# Reshaping a nanobody against a bacterial carrier domain

The target was a bacterial carrier domain-containing protein: MIFEKLLTVFREVFLDEDLQIDGSTTAQDIPGWDSFVHVTLMVKVEETFGVQFDDDEIGGLADVGELQQLIAGKLG

The starting binder was a nanobody: QVQLQESGGGLVQAGGSLRLSCAASGRTIDDYTVAWFRQTPGKEREFVAAINLSDGRTLYADSVKGRLTISRGNAKNTVSLQMNVLKPDDTAVYYCAAGSPESRRFLDYWGQGTQVTVSS

A model of the two together, with the target as the first chain:
Amino acid sequence: MIFEKLLTVFREVFLDEDLQIDGSTTAQDIPGWDSFVHVTLMVKVEETFGVQFDDDEIGGLADVGELQQLIAGKLG
Amino acid sequence: QVQLQESGGGLVQAGGSLRLSCAASGRTIDDYTVAWFRQTPGKEREFVAAINLSDGRTLYADSVKGRLTISRGNAKNTVSLQMNVLKPDDTAVYYCAAGSPESRRFLDYWGQGTQVTVSS
């Protein structure tokens, strides 16, 4: 499932095996979500799901729910 | 604001090396995240490598690990991408991009790109 894989990616990137997220989670909700971590997160998502994001997609996410929808759309 | 200019591209034979540089003007980027992307015609840009200049963390795409090294450049306000053991698949226009530590958006500033062509 997309969400379960996505949660695993978040926990790896933020080094927090107990991290909880949902569709409304934003960068303001997780301490340490800066520009470098964002790049790391998006790269790990691309690798995990076998998708590619364009420049606007990388920079334009409001929350985890938007990321989920973006992944689903790319998987077809 | 910040303007980025890539240099160091060119034609090289497979197995060869190139060193790309990303030079920033306008502001110091001493604590920015800087990343390299590459693009072949007809495809979207592909992540290559990133460095957080404030603490030295780096990240590499799996396709380039062990062959490419991103680092702070020798000149002020620059970042370098050392490219070794180049393959024809590395042929692309290489872009640098930079974002401040306060930015929730990674890609505030982009360069114009430099062509790398690897012949077989």

The site lay on the target's helical residues Ser35 to Glu47, with Asp34 and the stretch from Gln52 to Gly59 nearby. The nanobody's Thr33 (CDR1) and Asn52, Arg57 and Leu59 (CDR2) gathered around target Phe36, and CDR3 hydrogen-bonded to target Ser35. Numbering is sequential along each chain, with no antibody scheme.

All structures and binding effects here are computed estimates that await experimental confirmation. Each design was built on, and compared with, the best so far: the parent.

## Design 1: F106L and L107F

With F106L and L107F adopted in CDR3, the binder was predicted to bind about as before. Phe106 had only grazed target Ser35 and His38, whereas leucine packed against His38, Val39 and Ile58. Phe107 also reached Val39. Possibly offsetting this, binder Phe47 left Val39 and Thr33 lost its hydrogen bond to the target's Phe36 backbone.

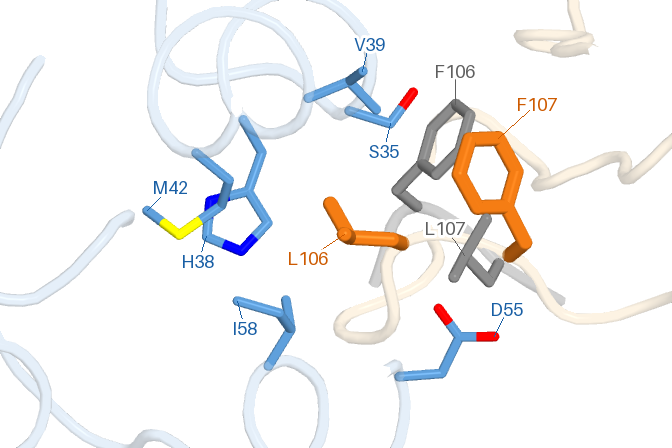
F106L and L107F near target His38, Val39 and Ile58, with old side chains gray, new ones orange and target residues blue. These views use one predicted model apiece and draw its polar contacts as dashes; the text counts only contacts that most of the models share.

## Design 2: L59R, P101N and R104L

Carrying L59R, P101N and R104L, the binder was expected to bind much like the parent, in a shifted pose. Arg59 kept leucine's contacts with target Phe36 and Thr40 but lost the greasy Val39 and Val43. In CDR3, Asn101 added a hydrogen bond to the target's Ser35 backbone, while Leu104 traded arginine's bond to Trp33 for contact with Gln28.

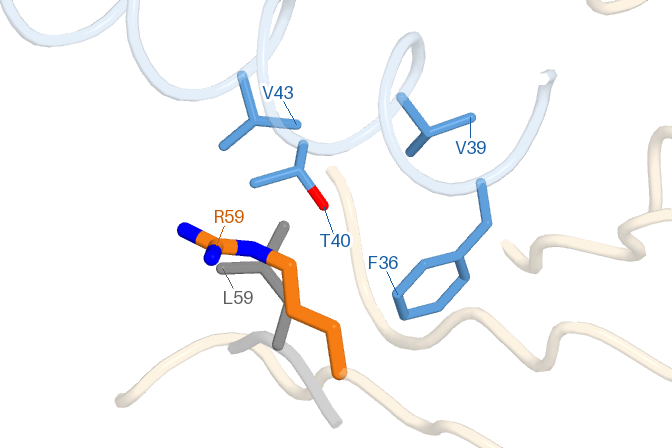
L59R beside target Phe36, Val39, Thr40 and Val43.

## Design 3: R105S

R105S was expected to leave the complex essentially unchanged. Arg105 had merely brushed target Ser35 and Gly59, and serine still brushed Gly59, so the long cationic side chain apparently contributed little here.

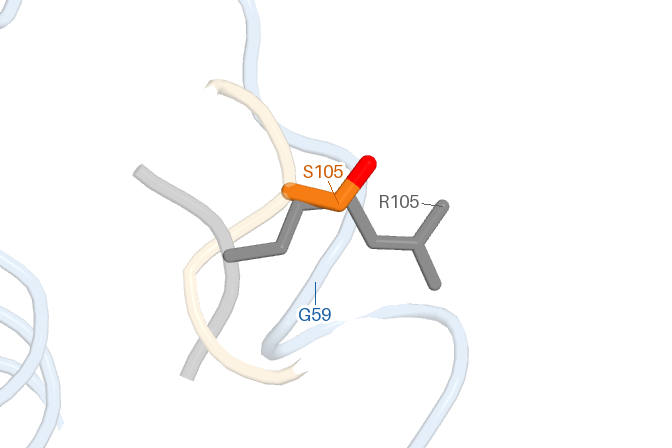
R105S near target Gly59.

## Design 4: T33D and R57K

Against the parent, the T33D and R57K variant lost heavily on predicted affinity, and no reliable pose emerged. Thr33 had nestled against target Ser35 and Phe36, hydrogen-bonding to the latter's backbone, and Arg57 had formed a salt bridge with target Asp34. A carboxylate may sit badly beside an aromatic ring and another acid, but neither replacement was tested alone.

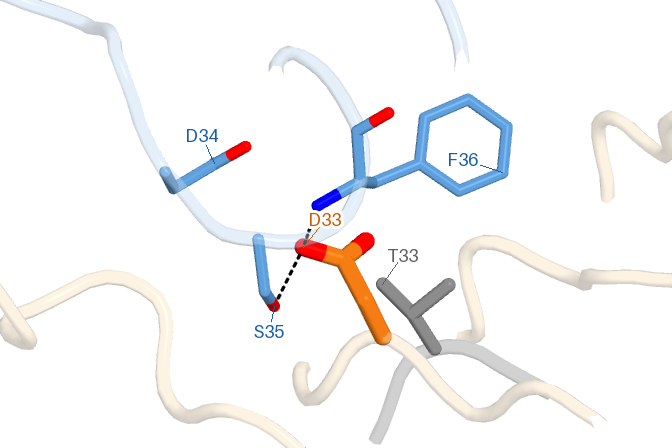
T33D beside target Asp34, Ser35 and Phe36.

## Design 5: N52G, L59V and F106Y

Once N52G, L59V and F106Y were in place, modelled binding stayed about the same. Gly52 nearly let go of target Phe36, and the shorter Val59 held only that ring, losing Val39, Thr40 and Val43. Tyr106 settled against target His38 and Gly59, and binder Thr33 gained a hydrogen bond to Ser35, perhaps compensating.

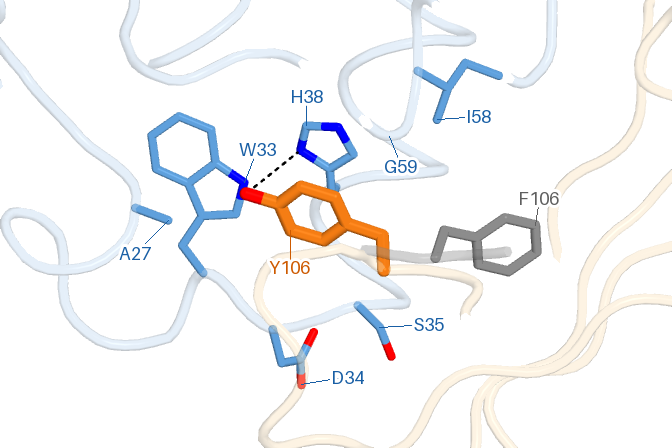
F106Y among target Trp33, Ser35, His38, Ile58 and Gly59.

## Design 6: N52Y, P101R and L107Y

Carrying N52Y, P101R and L107Y, the binder was predicted to bind far worse than the parent. Asn52 had rested on target Phe36, Pro101 had skimmed Asp34, and Leu107 had lacked a steady partner. All the new side chains were larger, but without a trustworthy pose the contacts could not explain the drop.

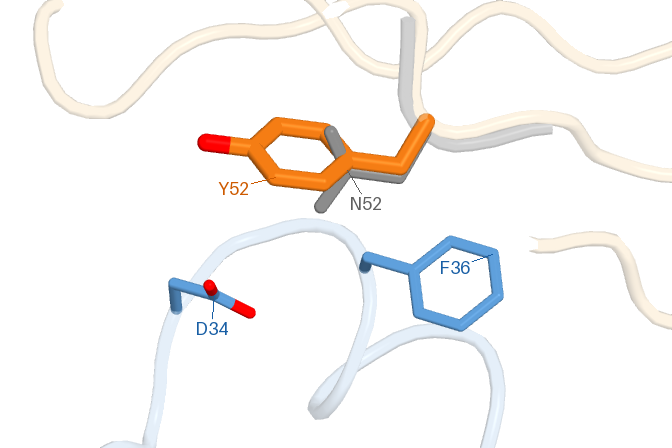
N52Y near target Asp34 and Phe36, with the variant laid onto the parent's pose.

## Design 7: N52Y and L107Y

N52Y with L107Y was expected to weaken the complex, and the pose was again uncertain. The loss was smaller with Pro101 retained, suggesting that P101R had added to the damage in this combination.

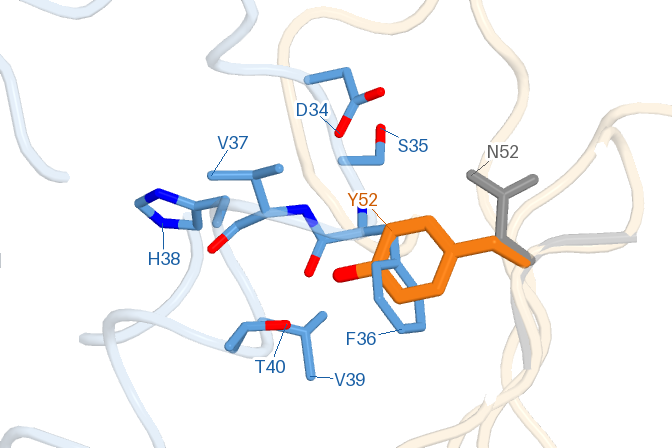
N52Y beside target residues Asp34 to Thr40, with the variant laid onto the parent's pose.

## Design 8: F106V

Against the parent, F106V tied on predicted affinity. Valine fitted against target His38, Val39 and Ile58, where phenylalanine had made only glancing contact with Ser35 and His38. Reaching this patch with a small hydrophobic group was apparently not enough.

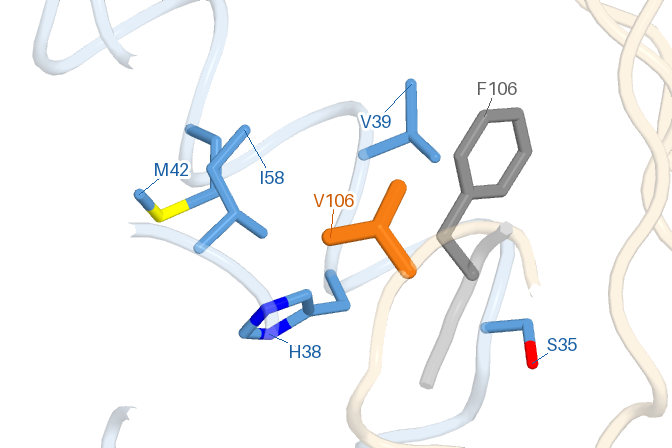
F106V near target His38, Val39, Met42 and Ile58.

## Design 9: N52Y

With N52Y alone, the binder was predicted to bind as before. Tyrosine lay against target Phe36 as asparagine had, and binder Thr33 gained a hydrogen bond to Ser35. This pointed to L107Y, at least alongside Tyr52, as the liability in design 7.

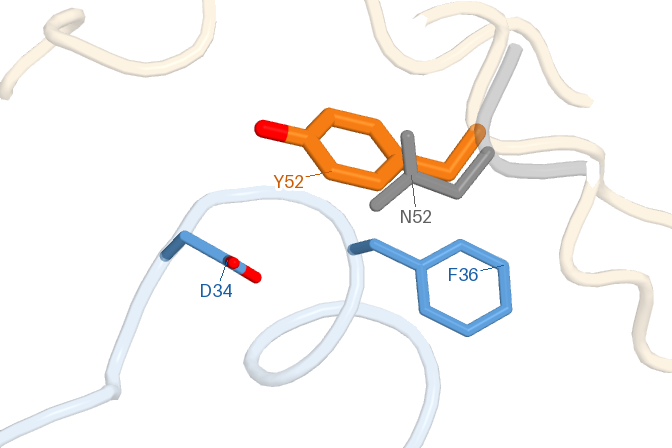
N52Y beside target Asp34 and Phe36.

## Design 10: R57K and F106Y

Carrying R57K and F106Y, the binder matched the parent in computed binding. Lys57 stayed on target Phe36 but lost the salt bridge to Asp34. Tyr106 touched target Gly59 and bonded to Ser35 through its backbone. Since lysine was tolerated here, T33D became the likelier cause of design 4's loss.

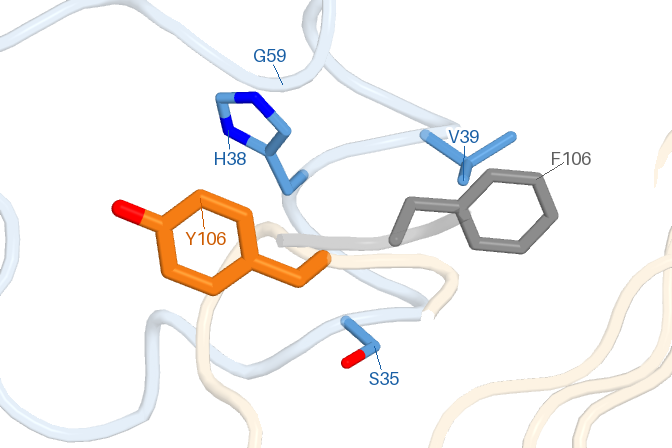
F106Y near target Ser35, His38, Val39 and Gly59.

## Design 11: R57G, R104G and R105K

R57G, R104G and R105K were expected to leave binding about level. Gly57 gave up the salt bridge to target Asp34 and most contact with Phe36. Gly104 still bonded to target Trp33, backbone to backbone, and Lys105 bonded likewise to Ser35. Such main-chain bonds need no long side chain, which may explain the tolerance.

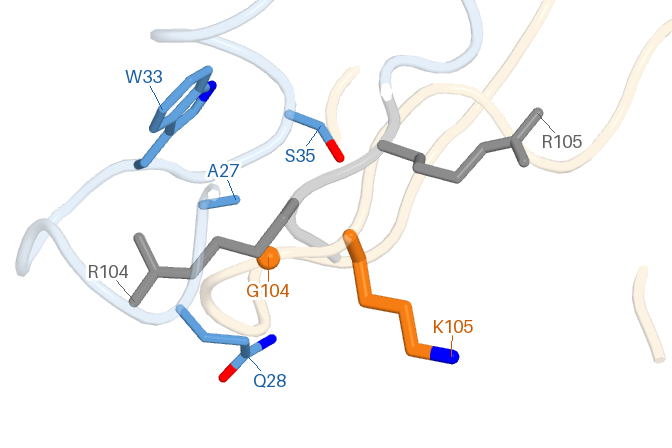
R105K and R104G near target Ala27, Gln28, Trp33 and Ser35, with the parent laid onto the new pose.

## Design 12: N52D and F106L

Against the parent, N52D with F106L drew even on predicted affinity. Asp52 kept contact with target Phe36 but brought its charge close to Asp34, a possible repulsion. Leu106 now lay against target Gly59 and Gly60, with a backbone bond to Ser35. Its different placement from design 1 suggested a loosely seated CDR3.

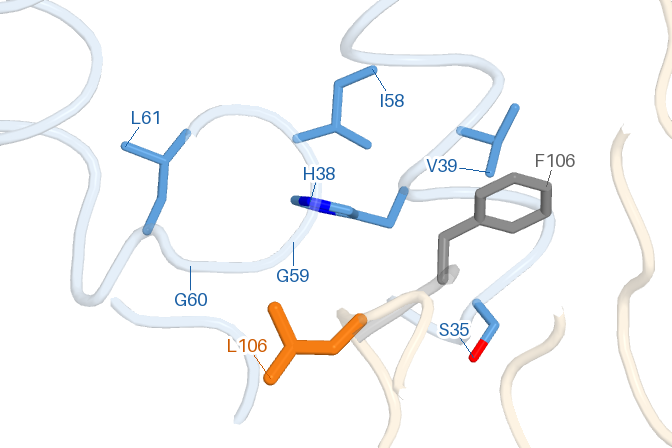
F106L near target Ser35, His38, Gly59 and Gly60.

## Design 13: R105N

Once R105N was introduced, predicted binding hardly moved. Like serine earlier, asparagine only skimmed target Gly59, while neighbouring Phe106 leaned onto target His38. The starting design remained the parent.

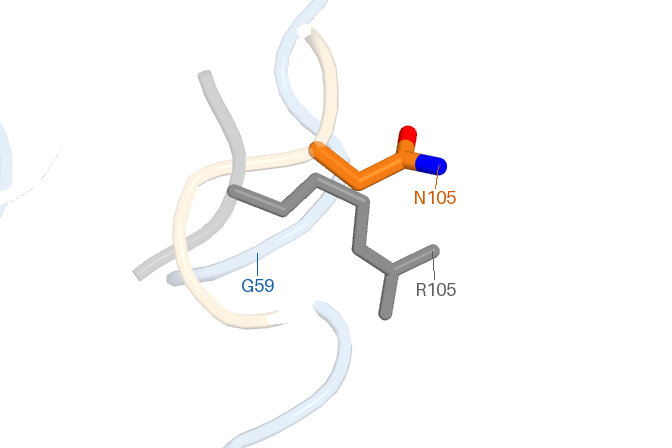
R105N near target Gly59.

## Design 14: G99S

Carrying G99S, the binder was predicted to bind better than the parent. Gly99 in CDR3 had no steady partner, and serine only lightly touched target Ser35. Binder Thr33 gained a hydrogen bond to Ser35, but that had also appeared in tied designs. Serine may instead have steadied the loop, being less flexible than glycine. This design became the parent.

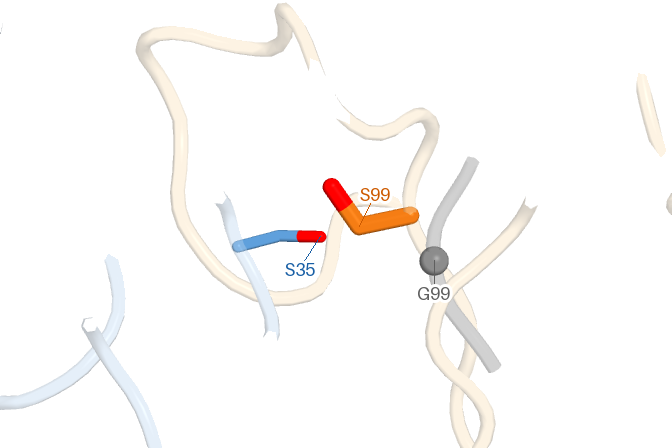
G99S near target Ser35.

## Design 15: R104G

R104G was expected to leave the complex much as it was. In the new parent Arg104 rested against target Gln28, and glycine made no lasting contact, so that interaction seemed dispensable. The replacement was not kept.

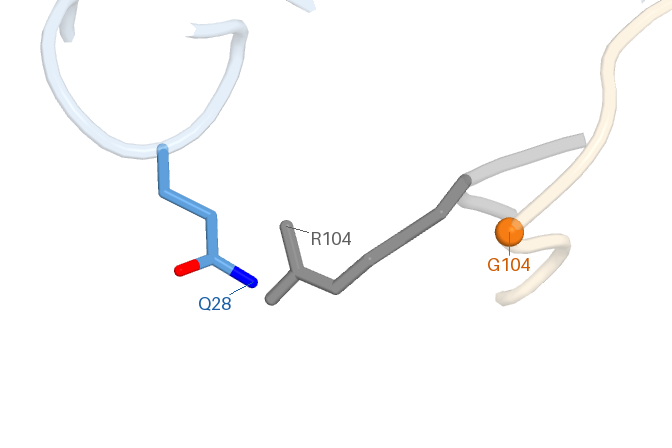
R104G near target Gln28.

## Design 16: T33S and R57L

Against the parent, T33S with R57L lost badly on predicted affinity and gave no dependable pose. Serine kept the hydroxyl but lacked threonine's methyl group, which may have helped it fit against target Ser35 and Phe36. Leucine could not pair with target Asp34. Earlier designs had tolerated losing that salt bridge, so suspicion fell on Thr33's replacement, though it was not isolated.

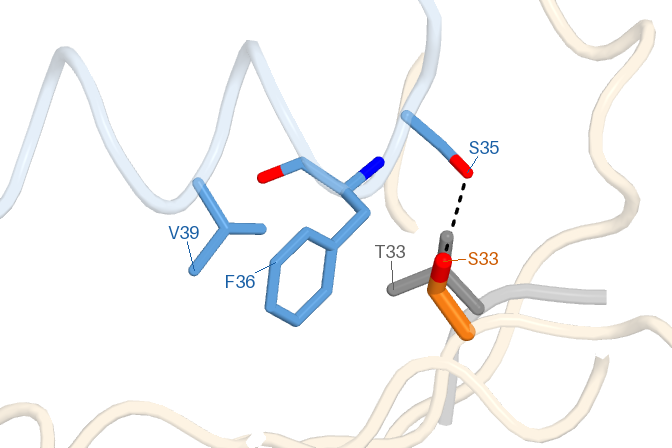
T33S beside target Ser35, Phe36 and Val39.

## Design 17: I51K, F106Y and D108E

Once I51K, F106Y and D108E were adopted, the binder was predicted to bind more tightly, and all were carried forward. Phe106 had been lying against target His38, Val39 and Ile58. Tyr106 instead sat among Val39, Met42, Val43, Phe53 and Ile58, hydrogen-bonding to Glu46 and, through its backbone, to Asp55. A hydrophobic pocket edged by an acid suits a ring tipped with a hydroxyl.

Lys51, like isoleucine, only grazed target Phe36. Glu108 newly brushed target Asp55, which lost its contacts with framework Arg45 and Trp110. Earlier Tyr106 designs had tied without reaching this pocket, so the fit probably depended on Ser99 or the accompanying replacements.

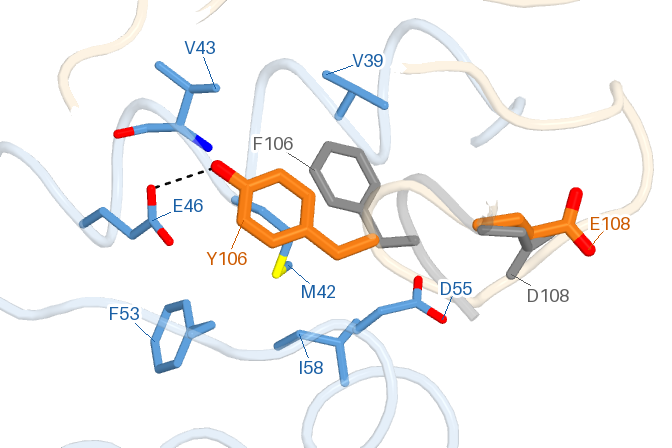
F106Y and D108E near target Val39, Met42, Val43, Glu46, Phe53, Asp55 and Ile58, with the parent laid onto the new pose.

## Design 18: R104G and L107W

Carrying R104G and L107W, the binder was predicted to bind far better than the parent, and both were kept. Leu107 had touched target Val39, and the broader tryptophan covered both Val39 and Val43. Gly104 gave up arginine's contacts with target Ala27, Trp33 and His38 for light touches on His38, Ile58 and Gly59. Binder Leu59 reached target Lys44, while Thr33 lost its hydrogen bonds.

Better hydrophobic coverage is a plausible cause, but glycine, neutral on an earlier parent, may have helped the loop settle. Tyrosine's poor showing at 107 in another background also suggests that an aromatic ring alone is insufficient.

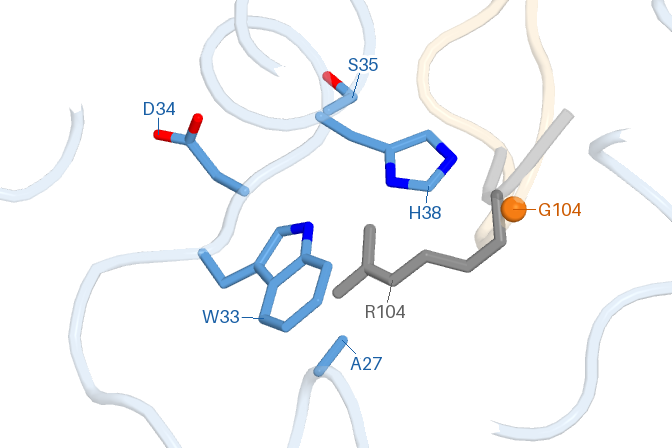
R104G near target Ala27, Trp33, Asp34, Ser35 and His38.

## The final design

Design 18 was the overall best, with a confidently modelled interface and far better predicted binding than the start. It carried I51K, G99S, R104G, F106Y, L107W and D108E: QVQLQESGGGLVQAGGSLRLSCAASGRTIDDYTVAWFRQTPGKEREFVAAKNLSDGRTLYADSVKGRLTISRGNAKNTVSLQMNVLKPDDTAVYYCAASSPESGRYWEYWGQGTQVTVSS

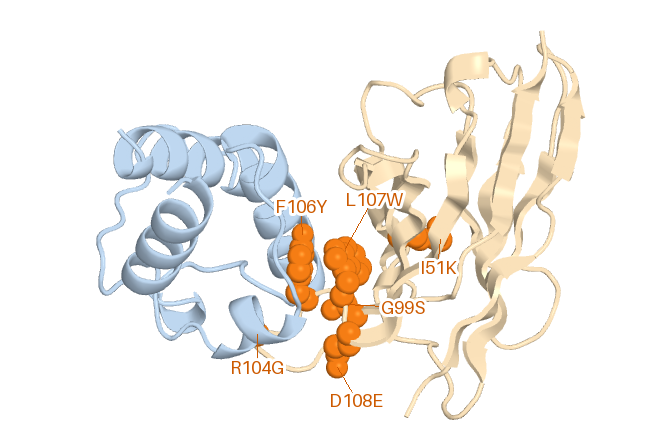
The final complex, with the target pale blue, the binder pale orange and side chains that differ from the start as orange spheres.

## What this target wants

The predictions favor covering the hydrophobic surface around target Val39 and Val43. In the best model, binder Tyr106 filled the pocket beside Met42 and Ile58 and bonded to Glu46, with Trp107 and framework Phe47 alongside. Serine at 99 was the only replacement that improved predicted binding by itself, and the later gains were built on it.

Around target Phe36, the predictions favor keeping binder Thr33, perhaps more for its shape than for its hydrogen bonds, which the final design lacked. Positions 52 and 59 accepted varied side chains. Binder Arg57, Arg45 and Arg105 finished paired with target Asp34, Glu46 and Asp55 respectively, though Arg57 and Arg105 had been replaceable earlier. Position 104 needed no side chain.

The models argue against aspartate or serine at 33 and against tyrosine at 107 with Tyr52, especially alongside Arg101, although all were seen only in combinations. They also caution against trusting added contacts alone, since many left predicted affinity unchanged.